# A nanobody against an HTH psq-type domain protein, mutant by mutant

The starting design is a 113-residue nanobody that lies across helices and loops of its target, an HTH psq-type domain-containing protein from an unclassified Rathayibacter. Every structure and binding outcome described here is computed rather than measured.

Target sequence: MRLSDEQKTKLAAEYAAGGNIRQLAMSWGVSREAVRSALKQQHVPVRQVVLTENQLEDAASMKTRGWSLNQLGALYGVDPKTMKARLLARAQGSE

Starting design: DVQLVESGGGLVQPGGSLRLSCAASESISSINNLAWYRQGPGEQRELVAVILLVGLPLYADSVKGRFTISRDNAKNMVYLLMSNLRPEDTAVYYCNRIPGGPWGQGTQVTVSS

Numbering is sequential along each chain, not by an antibody scheme. On one side of the interface, the binder's CDR1 residue Asn32 hydrogen-bonds to target Gln23 and the Gly18 backbone. From CDR2, Leu52 rests on target Gln23, Leu53 on Ala17, Val54 on Glu14 and Ser27, and Leu56 on Met26.

On the other side, framework Glu46 forms a salt bridge with target Arg65, Leu47 meets Met62 and Trp67, and Ala60 also touches Trp67. The backbone of binder Tyr59 hydrogen-bonds to target Gln71, and Ile98 in CDR3 leans on target Leu75. This design is the first reference, meaning the best so far, from which each mutant is made and against which it is judged.

## CDR2 along the helix bearing Gln23

Applied to the reference, Leu52→His is predicted to strongly disfavor binding. Leucine lies against target Gln23, and a rigid, polar ring may fit that spot poorly. The mutant cannot be placed reliably on the target, however, so its contacts offer no explanation. Leu52 stays.

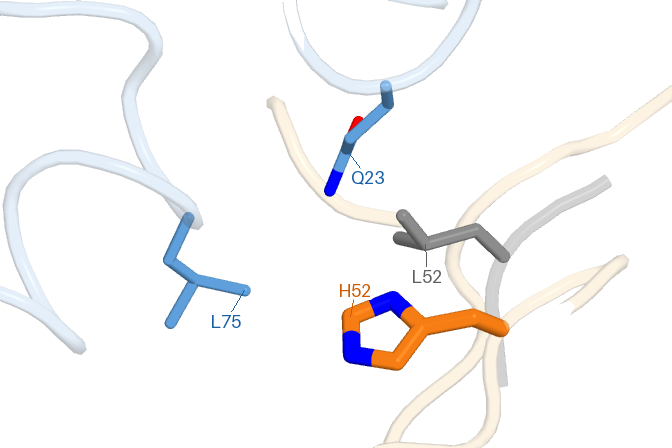
Leu52→His beside target Gln23 and Leu75, with the old side chain in gray, the new one in orange and target residues in blue. Each close-up shows one of several predicted models, with close polar atoms joined by dashes; the text follows the consensus of the predictions, so the two can differ.

Val54→Phe + Leu56→Met is expected to make the binder neither tighter nor looser. Phe54 keeps target Ser27 and trades Glu14 for Gln23, while Met56 still covers Met26. Elsewhere, binder Asn33 and Val50 gain contacts, but Tyr59 loses its hydrogen bond to target Gln71. The changes may cancel, and the reference stands.

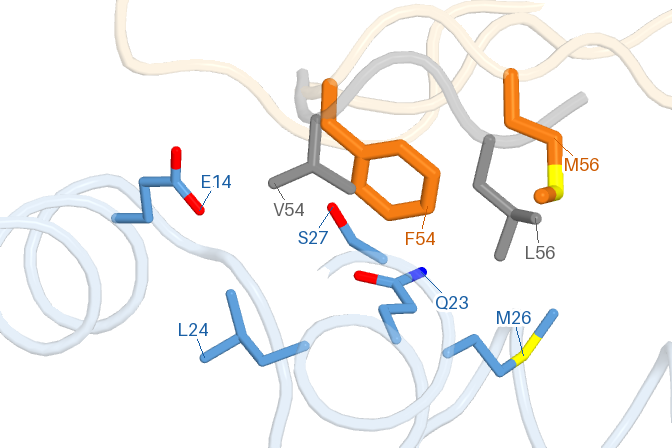
Val54→Phe + Leu56→Met with target Glu14, Gln23, Leu24, Met26 and Ser27.

## CDR3 near Asp58

In the model, Pro99→Arg seems to enhance affinity. Proline only grazes target Asp58. Arginine forms salt bridges with Glu57 and Asp58, lies against Asn54 and hydrogen-bonds to its backbone. The backbone of binder Val54 also gains a bond to target Ser27. A long, positive side chain plausibly suits this acidic patch, and the mutant becomes the reference.

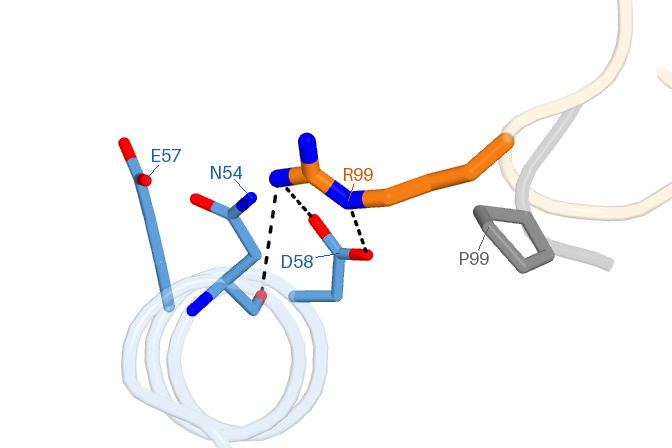
Pro99→Arg with target Asn54, Glu57 and Asp58.

Here's the takeaway for Ile98→Leu + Arg99→Gln: predicted binding deteriorates sharply. Leu98 reaches target Tyr76 as well as Leu75, but neutral Gln99 gives up the arginine's contacts and merely brushes Gln55. Lost charge pairing is a possible cause, though the mutations' effects cannot be separated. Neither is kept.

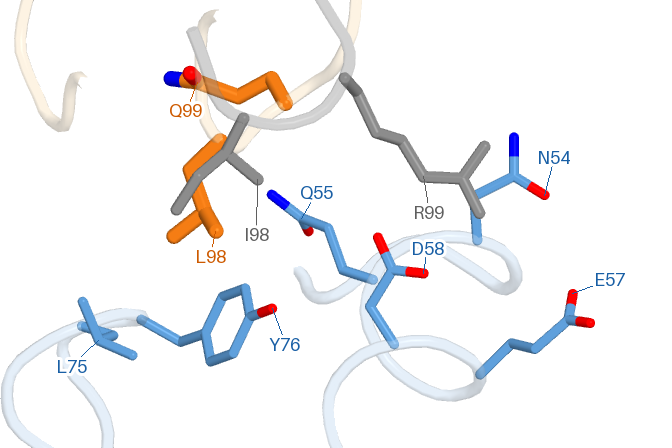
Ile98→Leu + Arg99→Gln with target Asn54, Gln55, Glu57, Asp58, Leu75 and Tyr76.

Applied to the reference, Arg99→Gly is computed to disfavor binding. Glycine makes no lasting contact, so the links to target Asn54, Glu57 and Asp58 vanish. Binder Val54 also loses its bond to Ser27, and Ile98 leaves Leu75. A new bond from Asn33 to target Gln23 apparently cannot compensate, and Arg99 stays.

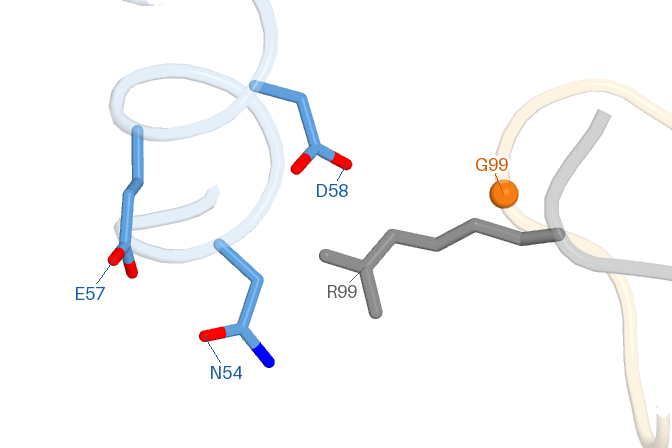
Arg99→Gly with target Asn54, Glu57 and Asp58.

## The CDR2 tip and the strand after it

Leu53→Tyr is predicted to make a much looser binder. Leucine sits on the small target residue Ala17, whereas tyrosine lies against Glu14 instead. The bond from Val54 to target Ser27 and the bridge from Arg99 to target Glu57 also disappear. The ring may be too bulky here, and the mutation is dropped.

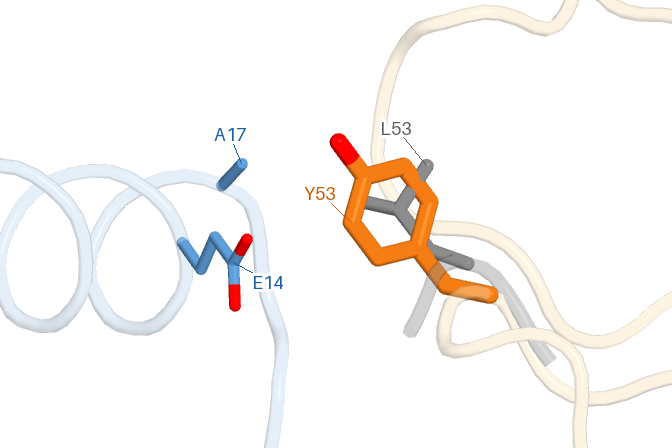
Leu53→Tyr with target Glu14 and Ala17.

Val54→Thr + Tyr59→Ile seems to enhance modelled affinity. In the reference, Val54 touches target Gln23 and Ser27, bonding to the serine through its backbone. Threonine, similar in size but carrying a hydroxyl, touches and hydrogen-bonds to Ser27. Ile59 preserves the backbone bond to target Gln71, which needs no particular side chain.

Binder Asn33 gains a bond to target Gln23 and Leu53 reaches Glu14, while Ile98 slips from Leu75 and Arg99 from Glu57. Threonine may suit its polar neighbor, but neither mutation can be credited alone. Both enter the new reference alongside Arg99.

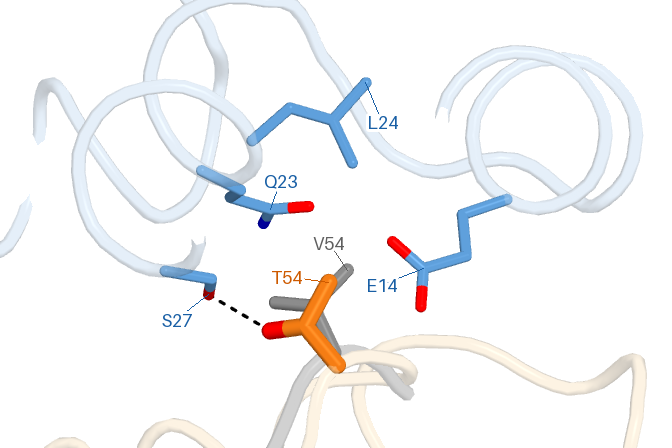
Val54→Thr with target Glu14, Gln23, Leu24 and Ser27.

## CDR1 and its neighbors

For Asn32→His, the takeaway is that predicted binding deteriorates greatly. Histidine still touches target Gly18 but loses the hydrogen bonds to that residue's backbone and to Gln23. Asparagine's compact amide can donate and accept at once, probably in a geometry the ring cannot copy. Asn32 stays.

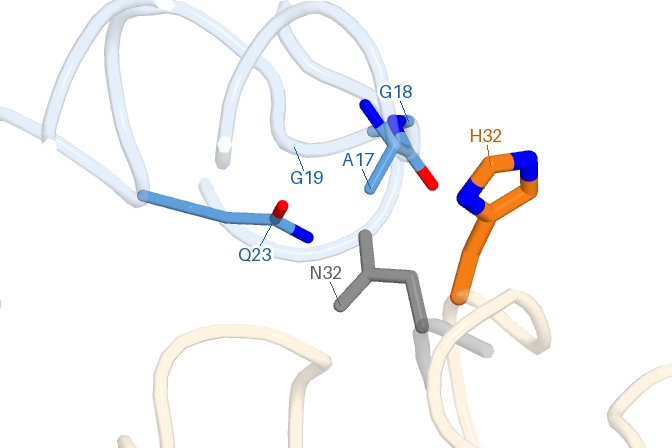
Asn32→His with target Ala17, Gly18, Gly19 and Gln23.

Applied to the reference, Asn33→Lys + Arg99→Pro is expected to strongly disfavor binding. Lys33 remains against target Leu75 and bonds to its backbone in place of Gln23. Pro99 abandons target Asn54 and Asp58, and binder Leu53 comes off Ala17. Either mutation, or the pair, could be responsible, and neither is retained.

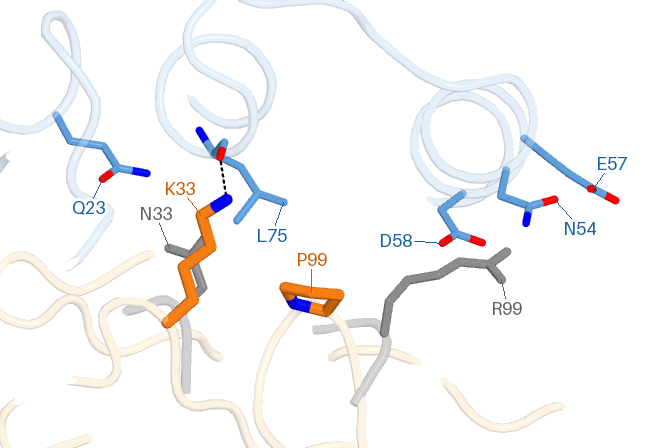
Asn33→Lys + Arg99→Pro with target Gln23, Asn54, Glu57, Asp58 and Leu75.

Asn32→Ser is predicted to make the binder looser than the reference. Serine is polar but probably too short: it loses the asparagine's hydrogen bonds and hardly reaches target Gly18. Binder Asn33 also lets go of Gln23 and Leu75, and Leu53 of Glu14, although Leu58 picks up target Gln71. The reference is unchanged.

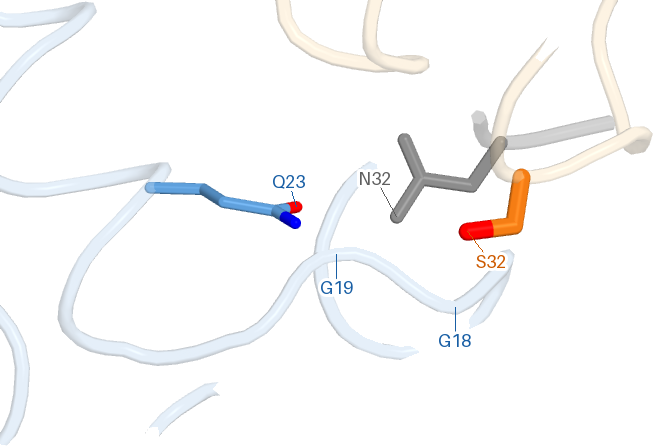
Asn32→Ser with target Gly18, Gly19 and Gln23.

Ser30→Gly + Val50→Leu seems to diminish computed affinity. Before and after, position 30 in CDR1 only skims target Ala17, and position 50 in CDR2 only skims Leu75. The effect may be indirect, since binder Asn32 and Asn33 lose their bonds to target Gln23, even as Thr54 and Leu58 add contacts. The pair is set aside.

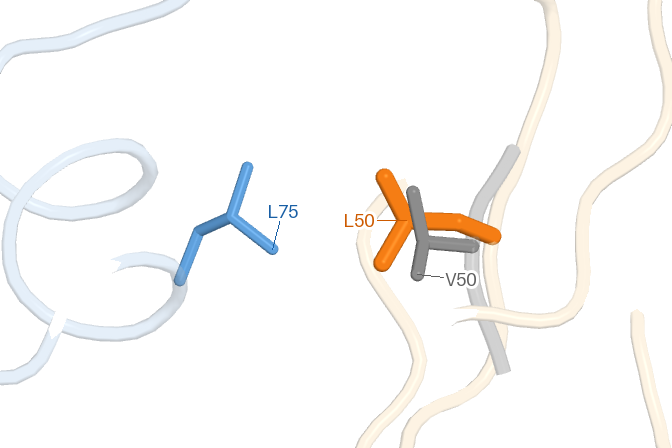
Val50→Leu with target Leu75.

## The Glu14 and Ser27 surface

The takeaway for Leu53→Phe is a steep deterioration in predicted binding. Leucine now nestles against target Glu14 and Ala17, while the mutant has no dependable bound arrangement to inspect. Together with the tyrosine result, this suggests that the site accommodates aromatic rings poorly. Leu53 stays.

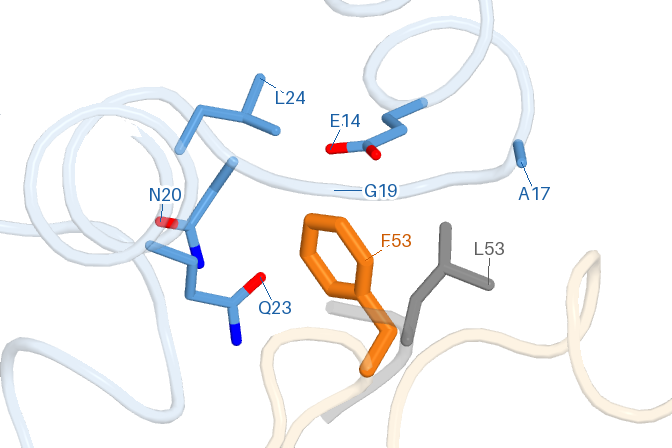
Leu53→Phe with target Glu14, Ala17, Gly19, Asn20, Gln23 and Leu24.

Applied to the reference, Thr54→His strongly disfavors modelled binding. Histidine still touches target Ser27 but hydrogen-bonds to Glu14 instead, and binder Leu53 loses Ala17. Size alone is an unlikely cause, since phenylalanine is tolerated here in the earlier double mutant. The new pairing may pull the loop out of place. Thr54 stays.

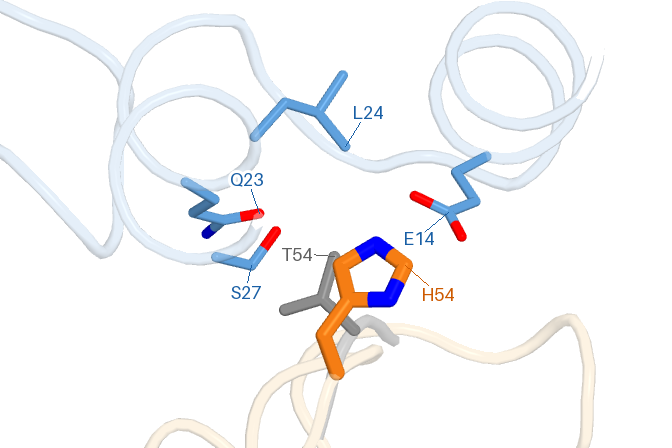
Thr54→His with target Glu14, Gln23, Leu24 and Ser27.

## The patches around Asp58, Met26 and Leu75

Arg99→Gly, made on the present reference, is predicted to leave the binder neither tighter nor looser. Contacts with target Asn54 and Asp58 disappear, but binder Val50 meets target Leu75, and Asn33 exchanges its packing there for a bond to the backbone. Arginine already lacks the Glu57 bridge in this reference, which may explain why removing it costs less than before. With no gain, Arg99 remains.

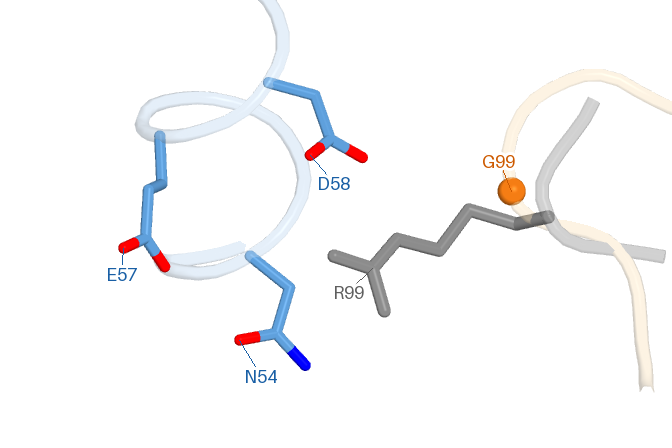
Arg99→Gly with target Asn54, Glu57 and Asp58.

Leu56→Gln seems to diminish predicted affinity severely. This CDR2 position still contacts target Met26, but a polar amide is presumably a poor partner for the greasy methionine. Nearby, binder Thr54 loses its hydrogen bond to Ser27. Leu56 stays.

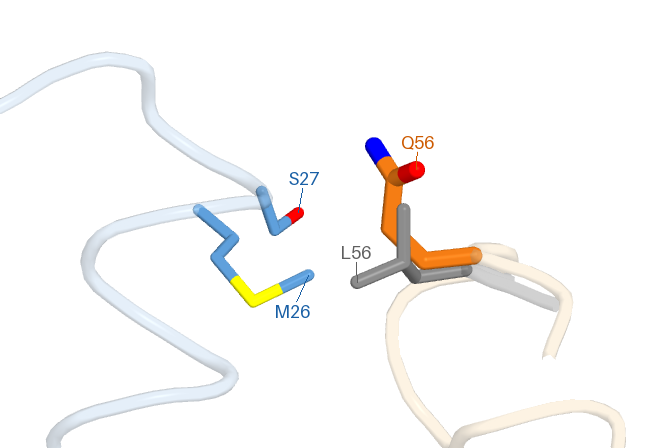
Leu56→Gln with target Met26 and Ser27.

Here's the takeaway for Ile98→Phe: predicted binding improves. Isoleucine scarcely reaches target Leu75, whereas phenylalanine extends from CDR3 to Met62, Leu75 and Tyr76, probably filling this hydrophobic patch more fully. Binder Val50 replaces Asn33 against Leu75, and Arg99 now hydrogen-bonds to target Asn54 while resting on Gln55. The mutant becomes the reference.

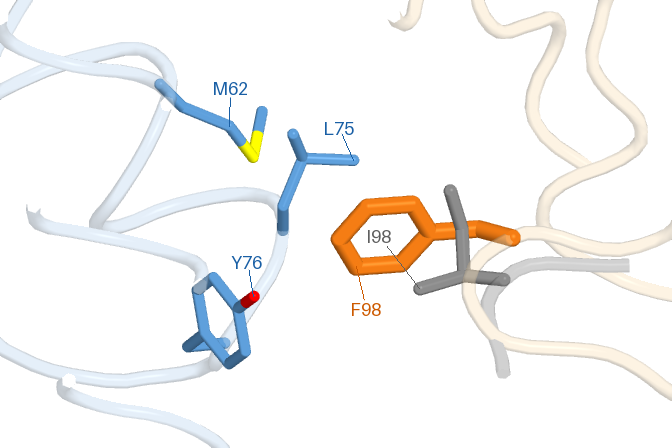
Ile98→Phe with target Met62, Leu75 and Tyr76.

## The whole interface

The best design carries Val54→Thr + Tyr59→Ile + Ile98→Phe + Pro99→Arg. It is predicted to bind far better than the start, with a confidently modelled interface.

Final design: DVQLVESGGGLVQPGGSLRLSCAASESISSINNLAWYRQGPGEQRELVAVILLTGLPLIADSVKGRFTISRDNAKNMVYLLMSNLRPEDTAVYYCNRFRGGPWGQGTQVTVSS

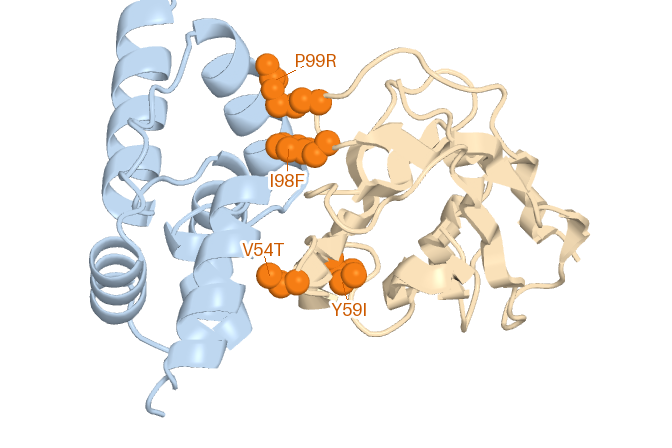
The final complex, with the target in pale blue, the binder in pale orange and side chains that differ from the start as orange spheres.

Around target Gly18 and Gln23, the predictions favor asparagine at binder position 32 over histidine or serine, and designs that preserve Asn33's bond to Gln23. In CDR2 they favor leucines at 52, 53 and 56, against target Gln23, Ala17 and Met26. They also favor a small, hydrogen-bonding threonine at 54 facing Ser27, though it is tested only alongside Ile59.

In CDR3, they favor an aromatic ring at 98 for the target's Met62, Leu75 and Tyr76 patch, and arginine at 99 near Asp58, whose benefit depends on the rest of the design. Framework Glu46, Leu47 and Ala60 retain their contacts, but no mutant tests them. The predictions argue against histidine at 52 or 54, aromatic rings at 53, and a polar amide at 56.